# Mutational analysis of an antibody Fv against ribonuclease VapC

The target was ribonuclease VapC: MLNARYLVDKSAFARKSHPDVARVIDPLIATGSLARCGIFELEVFYSARNAEELDNDRRDLSLALPLADTRQDDFERAADYLGLLAKRGLHRSVPIPDLVLAAVAERSGLTVLHYDRDFEALRAVVGLDAEWVMPQGSVP

The starting Fv, numbered sequentially along each chain, was: VH: EVQLQQSGPELVQPGASVKISCKTSGYSKGFGSRHWVKQSHGKSLEWIGGIYRVTKIKSYKQSFKDKATLTVDKSSSTAYMELNSLTSEDSAVYYCATRYFDYWGQGTLVTVSA VL: DILLTQSPAILSVSPGERVSFSCRASQSIDRDLHWFQQRINGSPRLLIEYAMILRSGIPSRFSGSGSGTDFTLTINSVESEDIADYYCQQSDSVPYTFGSGTKLEIK

Predicted starting complex, target first:
Amino acid sequence: MLNARYLVDKSAFARKSHPDVARVIDPLIATGSLARCGIFELEVFYSARNAEELDNDRRDLSLALPLADTRQDDFERAADYLGLLAKRGLHRSVPIPDLVLAAVAERSGLTVLHYDRDFEALRAVVGLDAEWVMPQGSVP
Amino acid sequence: EVQLQQSGPELVQPGASVKISCKTSGYSKGFGSRHWVKQSHGKSLEWIGGIYRVTKIKSYKQSFKDKATLTVDKSSSTAYMELNSLTSEDSAVYYCATRYFDYWGQGTLVTVSA
Amino acid sequence: DILLTQSPAILSVSPGERVSFSCRASQSIDRDLHWFQQRINGSPRLLIEYAMILRSGIPSRFSGSGSGTDFTLTINSVESEDIADYYCQQSDSVPYTFGSGTKLEIK
């Protein structure tokens, strides 16, 4: 049974070395409140500089964050998002990983925790439950 | 449907403090962030600050950091803004709004009289 | 702070006319620009999000366009109920800022 309340996006996680971001993320990790999903993990692994860093990231994520599973229904829901965005000419301004992450969050009842304006477009168009880890523009 | 109900008008003396409330109703998802906005007579809207429910982060425009204090009582779905050391320049209508500015309170008139 | 400059300060038009409101940002804000209507004695009302996304319940005669620094709100056929002040607001970065407003009058 998943006890998390938030699903983390790479945009927030990548900034965890910033002290203010750490003050938000660390308590959520400590209480099991922050989940990971497959597409987020792939984005983290893709950014690794070498195989050793990738292996460390895989181990660290599996130990630190509960898993929100991904299902075929999430891809179908992401396609629905894409259709709604396309009606407004926005379908190419939201990366596919963000669409899949958002679908997992919606089905799992989780709030997306991010630092990426792409989730604001999704919120405005499809009503995604999402929150900035820090106010927009307040960290690099 | 989300509705934000603010506390009523305040007539106060210079140097006093006032605490404005903003109660949310009709929201089923454990409602979150609040923004506060000042509108002086005949002037544009000025963002004061916001409090983000999930992260508990408070963000203030620099000119309001020593003027305003934002708090939230989650159990009553009520946000508060306290304005201190009031002067005539603080006389304005004050609005609360939801995170995306999509729902606004009716406004609270604060009048600071000599 | 990001300055939003609205022009003109007052627009005076006849019913049924097309009207456009201008908002310029002091730096690029991508599409993080929103439009509000405020009728006399009313609270601000969100019309357009992210430069071009029309809010549910807002009449289709309203539209928005622009990105970067130059943004436009358009009413393609003005109605008497549109008499109001119109403000732009940016959400690109804190502190969030509003434009000075444009008053719409009907002749």

All structures and effects were computed predictions, and none was measured in the laboratory.

## H:Y100F/L:Y50F

The first mutant removed a hydroxyl from each of the heavy (H:) and light (L:) chains. H:Y100 had rested against R123 and hydrogen-bonded to the A130 backbone (target residues carry no prefix), while L:Y50 had contacted A124 and hydrogen-bonded to E120.

The pair was expected to lower affinity sharply, so the starting design remained the template. No reliable complex emerged. One or both hydroxyls probably helped to anchor the Fv.

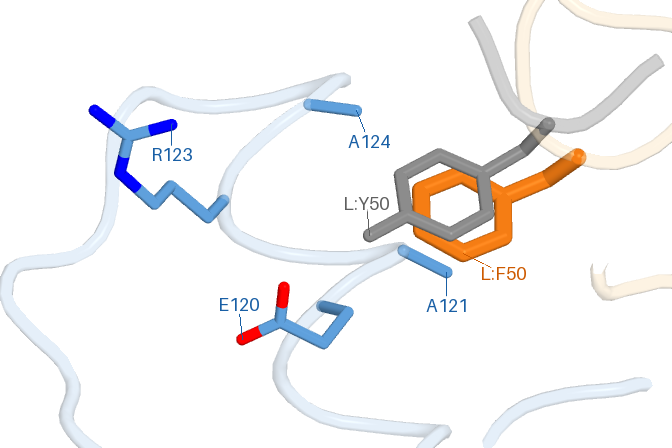
L:Y50F, with the old side chain gray, the new one orange, and target residues E120, A121, R123 and A124 blue. Throughout, dashed lines are the polar contacts of just the one model drawn; the text follows the consensus of the predictions, so the two can differ.

## H:S33G/H:Y100W/L:D32Y

H:S33 had grazed E131, H:Y100 had engaged R123 and A130, and L:D32 had formed a salt bridge with R117 and a hydrogen bond with Q136.

Swapping in these residues gave a far weaker predicted binder, which was discarded. Its placement was uncertain, but lost polar bonds and added bulk were plausible causes.

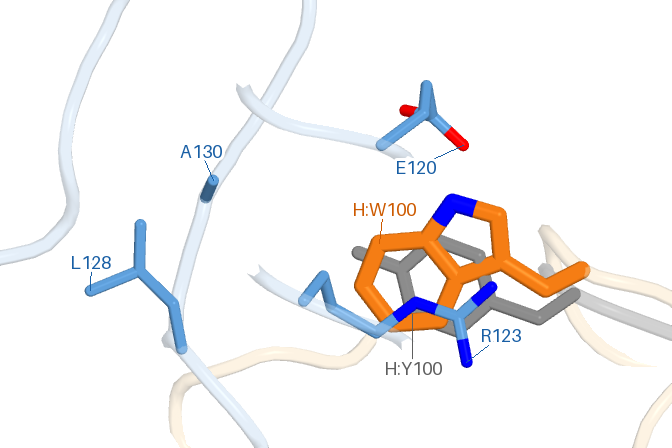
H:Y100W beside E120, R123, L128 and A130.

## H:T55S/L:R31E

H:T55, in CDR-H2, had packed against V24, whereas L:R31, in CDR-L1, had no stable partner.

The predicted effect on binding was strongly positive, and this mutant became the template. L:E31 formed a salt bridge with R117, while H:S55 only brushed V24 and V133–P135. L:Y50 left A124 and gained contacts with R117 and Q136. Reversing a positive charge near R117 probably helped, although neither mutation was tested alone.

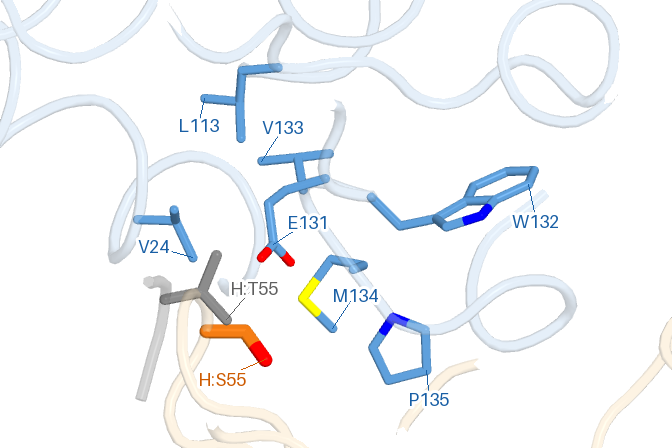
H:T55S near V24, V133, M134 and P135.

## H:Y52F/L:Y96W

H:Y52, in CDR-H2, had lain against P135, and L:Y96, in CDR-L3, had hydrogen-bonded to the Q136 backbone.

As modelled, these mutations greatly weakened binding, and the template was retained. Both new residues preserved those interactions, so the contacts did not explain the loss.

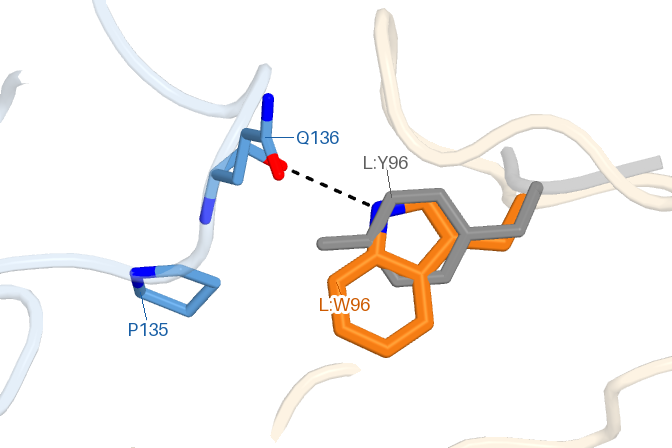
L:Y96W beside P135 and Q136.

## H:Y100D/L:Y50R/L:I53N

H:Y100 had contacted E120, R123 and A130. In CDR-L2, L:Y50 had engaged R117, E120 and Q136, and L:I53 had covered L90, A121 and A124.

The combination was expected to reduce affinity severely and was dropped. No dependable binding mode was found. Polar replacements may have sacrificed aromatic and aliphatic packing on the target's helices.

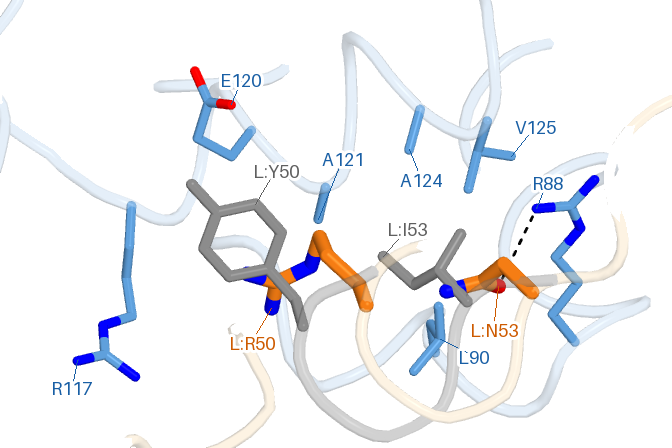
L:Y50R/L:I53N among L90, R117, E120, A121 and A124.

## H:Y52F

This mutant changed only the tyrosine lying against P135.

Introducing H:Y52F left a roughly equal predicted binder, and the template stood. Phenylalanine still met P135, suggesting that the hydroxyl was dispensable. This implicated L:Y96W in the earlier loss, perhaps because the larger indole fitted poorly.

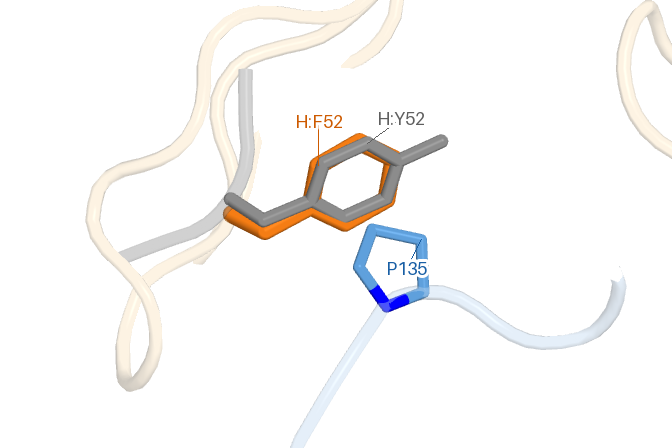
H:Y52F beside P135.

## H:Y52V/L:Y50S/L:Y96M

Three tyrosines were replaced: H:Y52 on P135, L:Y50 against R117, E120 and Q136, and L:Y96 at the Q136 backbone.

The computed effect was strongly negative, and the mutant was rejected. It could not be positioned reliably, possibly because too much ring packing and hydrogen bonding disappeared at once.

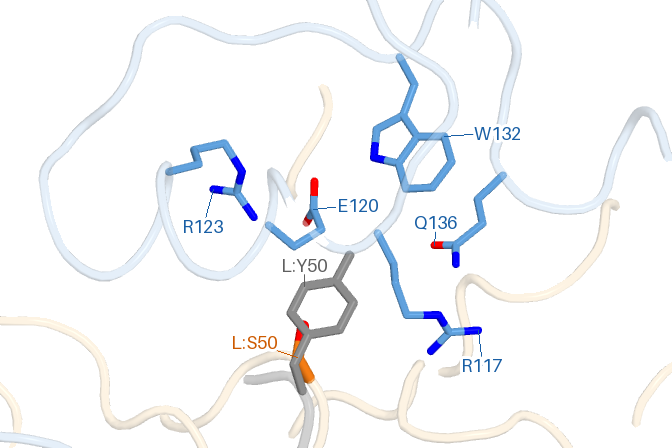
L:Y50S near R117, E120 and Q136.

## L:D92E

L:D92, in CDR-L3, had made only glancing contact with Q136 and G137.

In the prediction, L:D92E left binding essentially as it was, and it was not adopted. The glutamate merely skimmed G137, consistent with a peripheral position that accepted either acid.

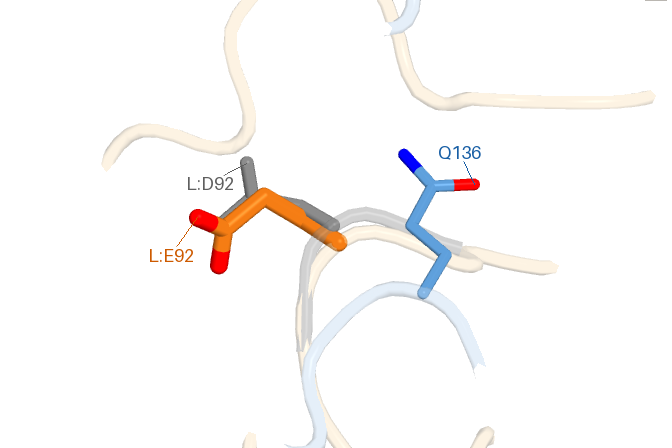
L:D92E beside Q136.

## H:V54H/L:E31D/L:V94N

H:V54 had packed against E131, L:E31 had paired with R117, and L:V94 had lightly touched Q136–S138.

These mutations were expected to lower affinity markedly and were set aside. No credible complex was obtained. Crowding by histidine, the shorter reach of aspartate or the polarity of asparagine could each have contributed.

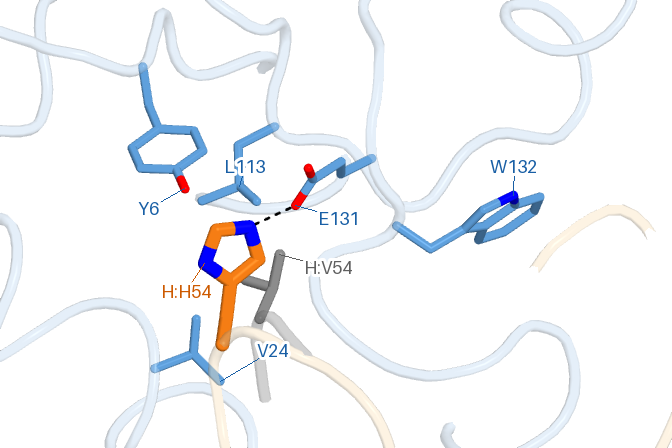
H:V54H among Y6, V24, L113, E131 and W132.

## H:Y52F/L:S91T/L:V94M

H:Y52F, at P135, returned alongside two CDR-L3 mutations. L:S91 had hydrogen-bonded to Q136, and L:V94 had sat loosely against Q136–S138.

Swapping in all three produced a stronger predicted binder, which became the template. H:F52 and L:T91 kept the earlier contacts, L:M94 packed against P135, and L:D30 regained packing on R117. Methionine's longer nonpolar side chain was a plausible, though not isolated, source of the gain.

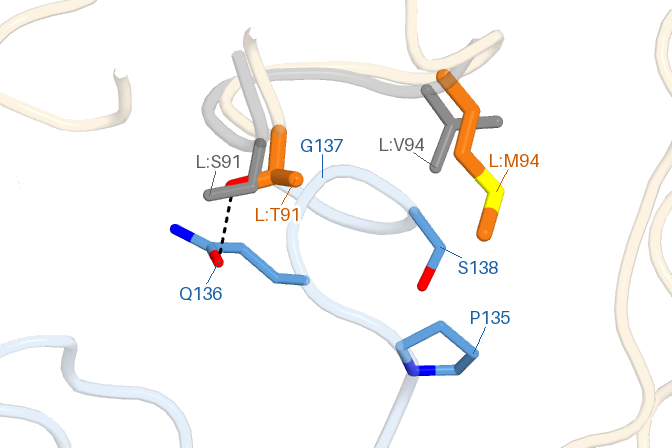
L:S91T/L:V94M along P135, Q136, G137 and S138.

## H:D102L

H:D102, in CDR-H3, had made no persistent contact with the target.

The modelled effect of H:D102L was positive, and it was carried forward. Leucine also lacked a target partner, although H:R53 gained packing against E131. The benefit was presumably indirect, perhaps through loop conformation.

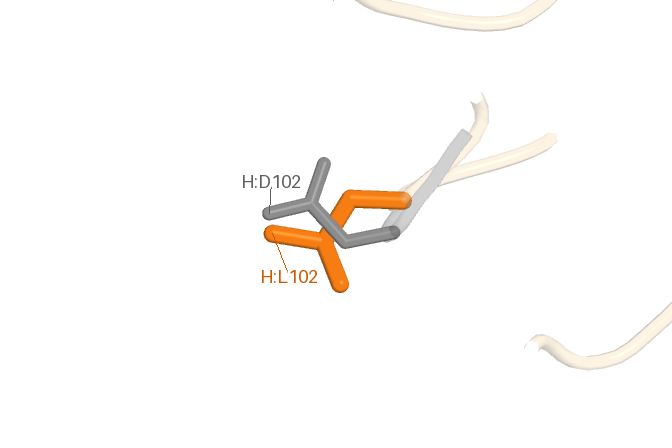
H:D102L, with no target residue close enough to be drawn.

## H:Y100D/L:D30R

H:Y100 had packed against E120 and R123 and hydrogen-bonded to A130, while L:D30 had formed a salt bridge with R117.

As computed, the pair left binding about the same, and the template was kept. H:D100 formed a salt bridge with R123, as did H:R99 with E120. However, L:R30 put positive charge beside R117, and L:Y50 lost its hydrogen bond to E120. Gains and losses may have cancelled.

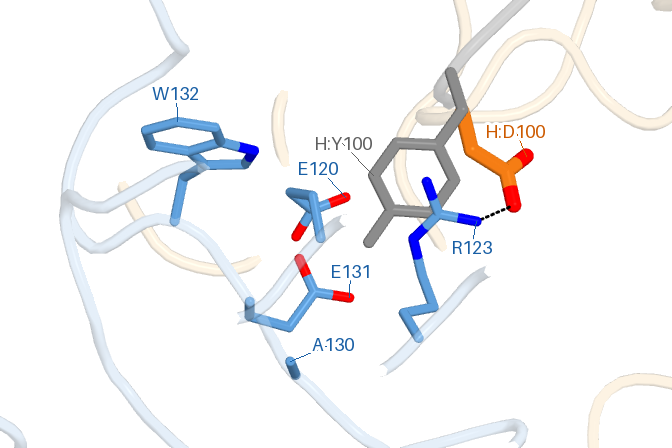
H:Y100D near E120, R123 and A130.

## H:K58I/H:R99D

H:K58, in CDR-H2, had no lasting target contact, whereas H:R99, in CDR-H3, had formed a salt bridge with E131.

The mutations were expected to raise affinity, and both entered the template. H:I58 still had no partner, H:D99 lay near the similarly charged E131, and H:R53 lost its packing there. These contacts did not account for the improvement.

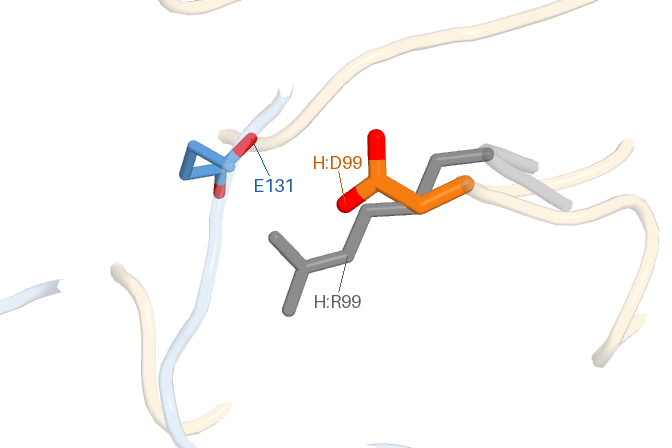
H:R99D beside E131.

## L:Y50R/L:L54Y

L:Y50 had packed against R117 and E120 and hydrogen-bonded to E120 and Q136. The backbone of L:L54 had hydrogen-bonded to R88.

Introducing both left a much weaker predicted binder, which was not kept. L:Y54 retained its backbone bond and added packing on R88. L:R50 lost the tyrosine's hydrogen bonds and brought positive charge near R117, whose salt bridge with L:E31 disappeared. The arginine was therefore the likelier cause.

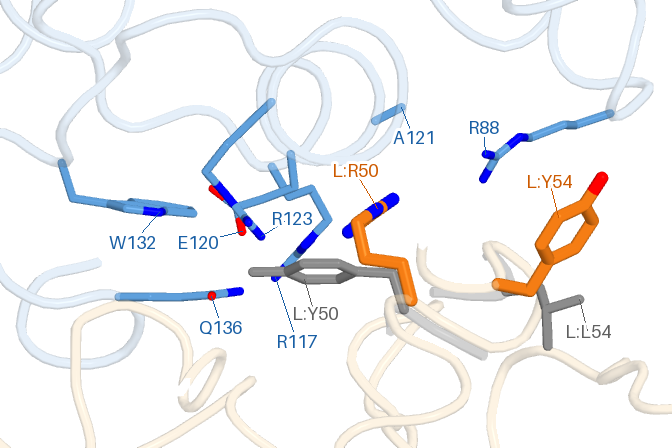
L:Y50R/L:L54Y among R88, R117, E120 and Q136.

## L:Y96A

This mutation truncated the tyrosine that had hydrogen-bonded to the Q136 backbone.

Its predicted effect was strongly negative, leaving the template unchanged. Alanine made no stable contact, and packing was also lost between L:M94 and P135 and between H:S55 and M134. The tyrosine apparently helped to hold this target loop against both chains.

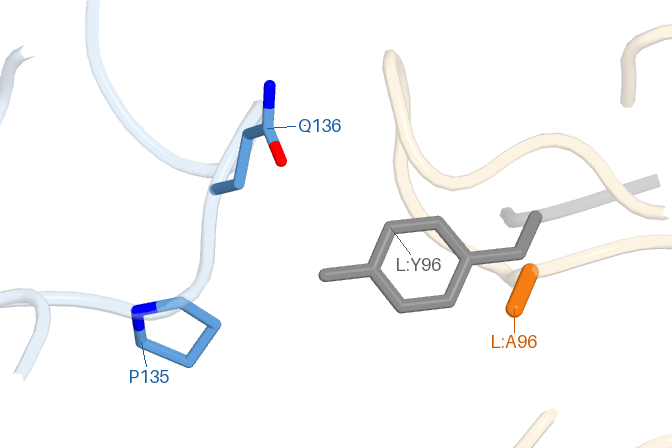
L:Y96A beside P135 and Q136.

## H:Y52F/H:T55S/H:K58I/H:R99D/H:D102L/L:R31E/L:S91T/L:V94M

The best design combined these mutations, had a confidently modelled interface, and was predicted to bind far better than the starting Fv.

Its sequence was: VH: EVQLQQSGPELVQPGASVKISCKTSGYSKGFGSRHWVKQSHGKSLEWIGGIFRVSKIISYKQSFKDKATLTVDKSSSTAYMELNSLTSEDSAVYYCATDYFLYWGQGTLVTVSA VL: DILLTQSPAILSVSPGERVSFSCRASQSIDEDLHWFQQRINGSPRLLIEYAMILRSGIPSRFSGSGSGTDFTLTINSVESEDIADYYCQQTDSMPYTFGSGTKLEIK

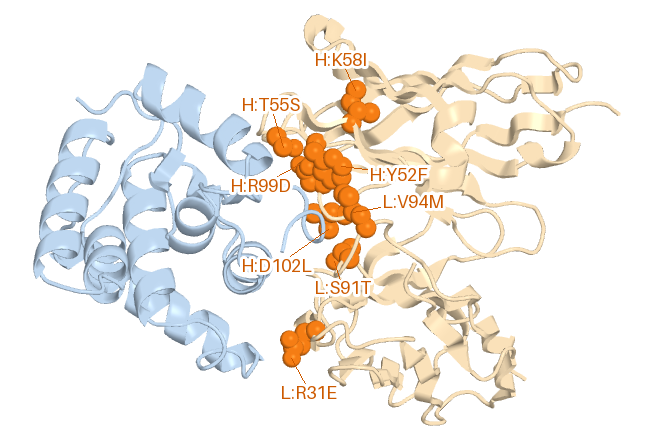
The final complex, with the target pale blue, the binder pale orange, and side chains that differ from the start as orange spheres.

The predictions favored acidic side chains at L:D30, L:E31 and L:D32 around R117, together with tyrosines that both packed and hydrogen-bonded: L:Y50 at R117, E120 and Q136, and H:Y100 at E120, R123 and A130. Nonpolar L:M52 and L:I53 covered L90. Along the target's C-terminal loop, they favored hydrophobic H:F52 and L:M94 on P135, small H:S55 and nonpolar H:I57 on M134, and hydrogen bonds from L:T91 and L:Y96 to Q136. H:D102L and H:K58I/H:R99D were also preferred, without a clear structural explanation.

The changes to avoid were replacements of L:Y50 or L:Y96. Every mutant containing one was predicted to bind far worse, even when the ring remained aromatic, although only L:Y96A was tested alone. Replacing H:Y100 also appeared risky, being tolerated only in H:Y100D/L:D30R, where the aspartate paired with R123.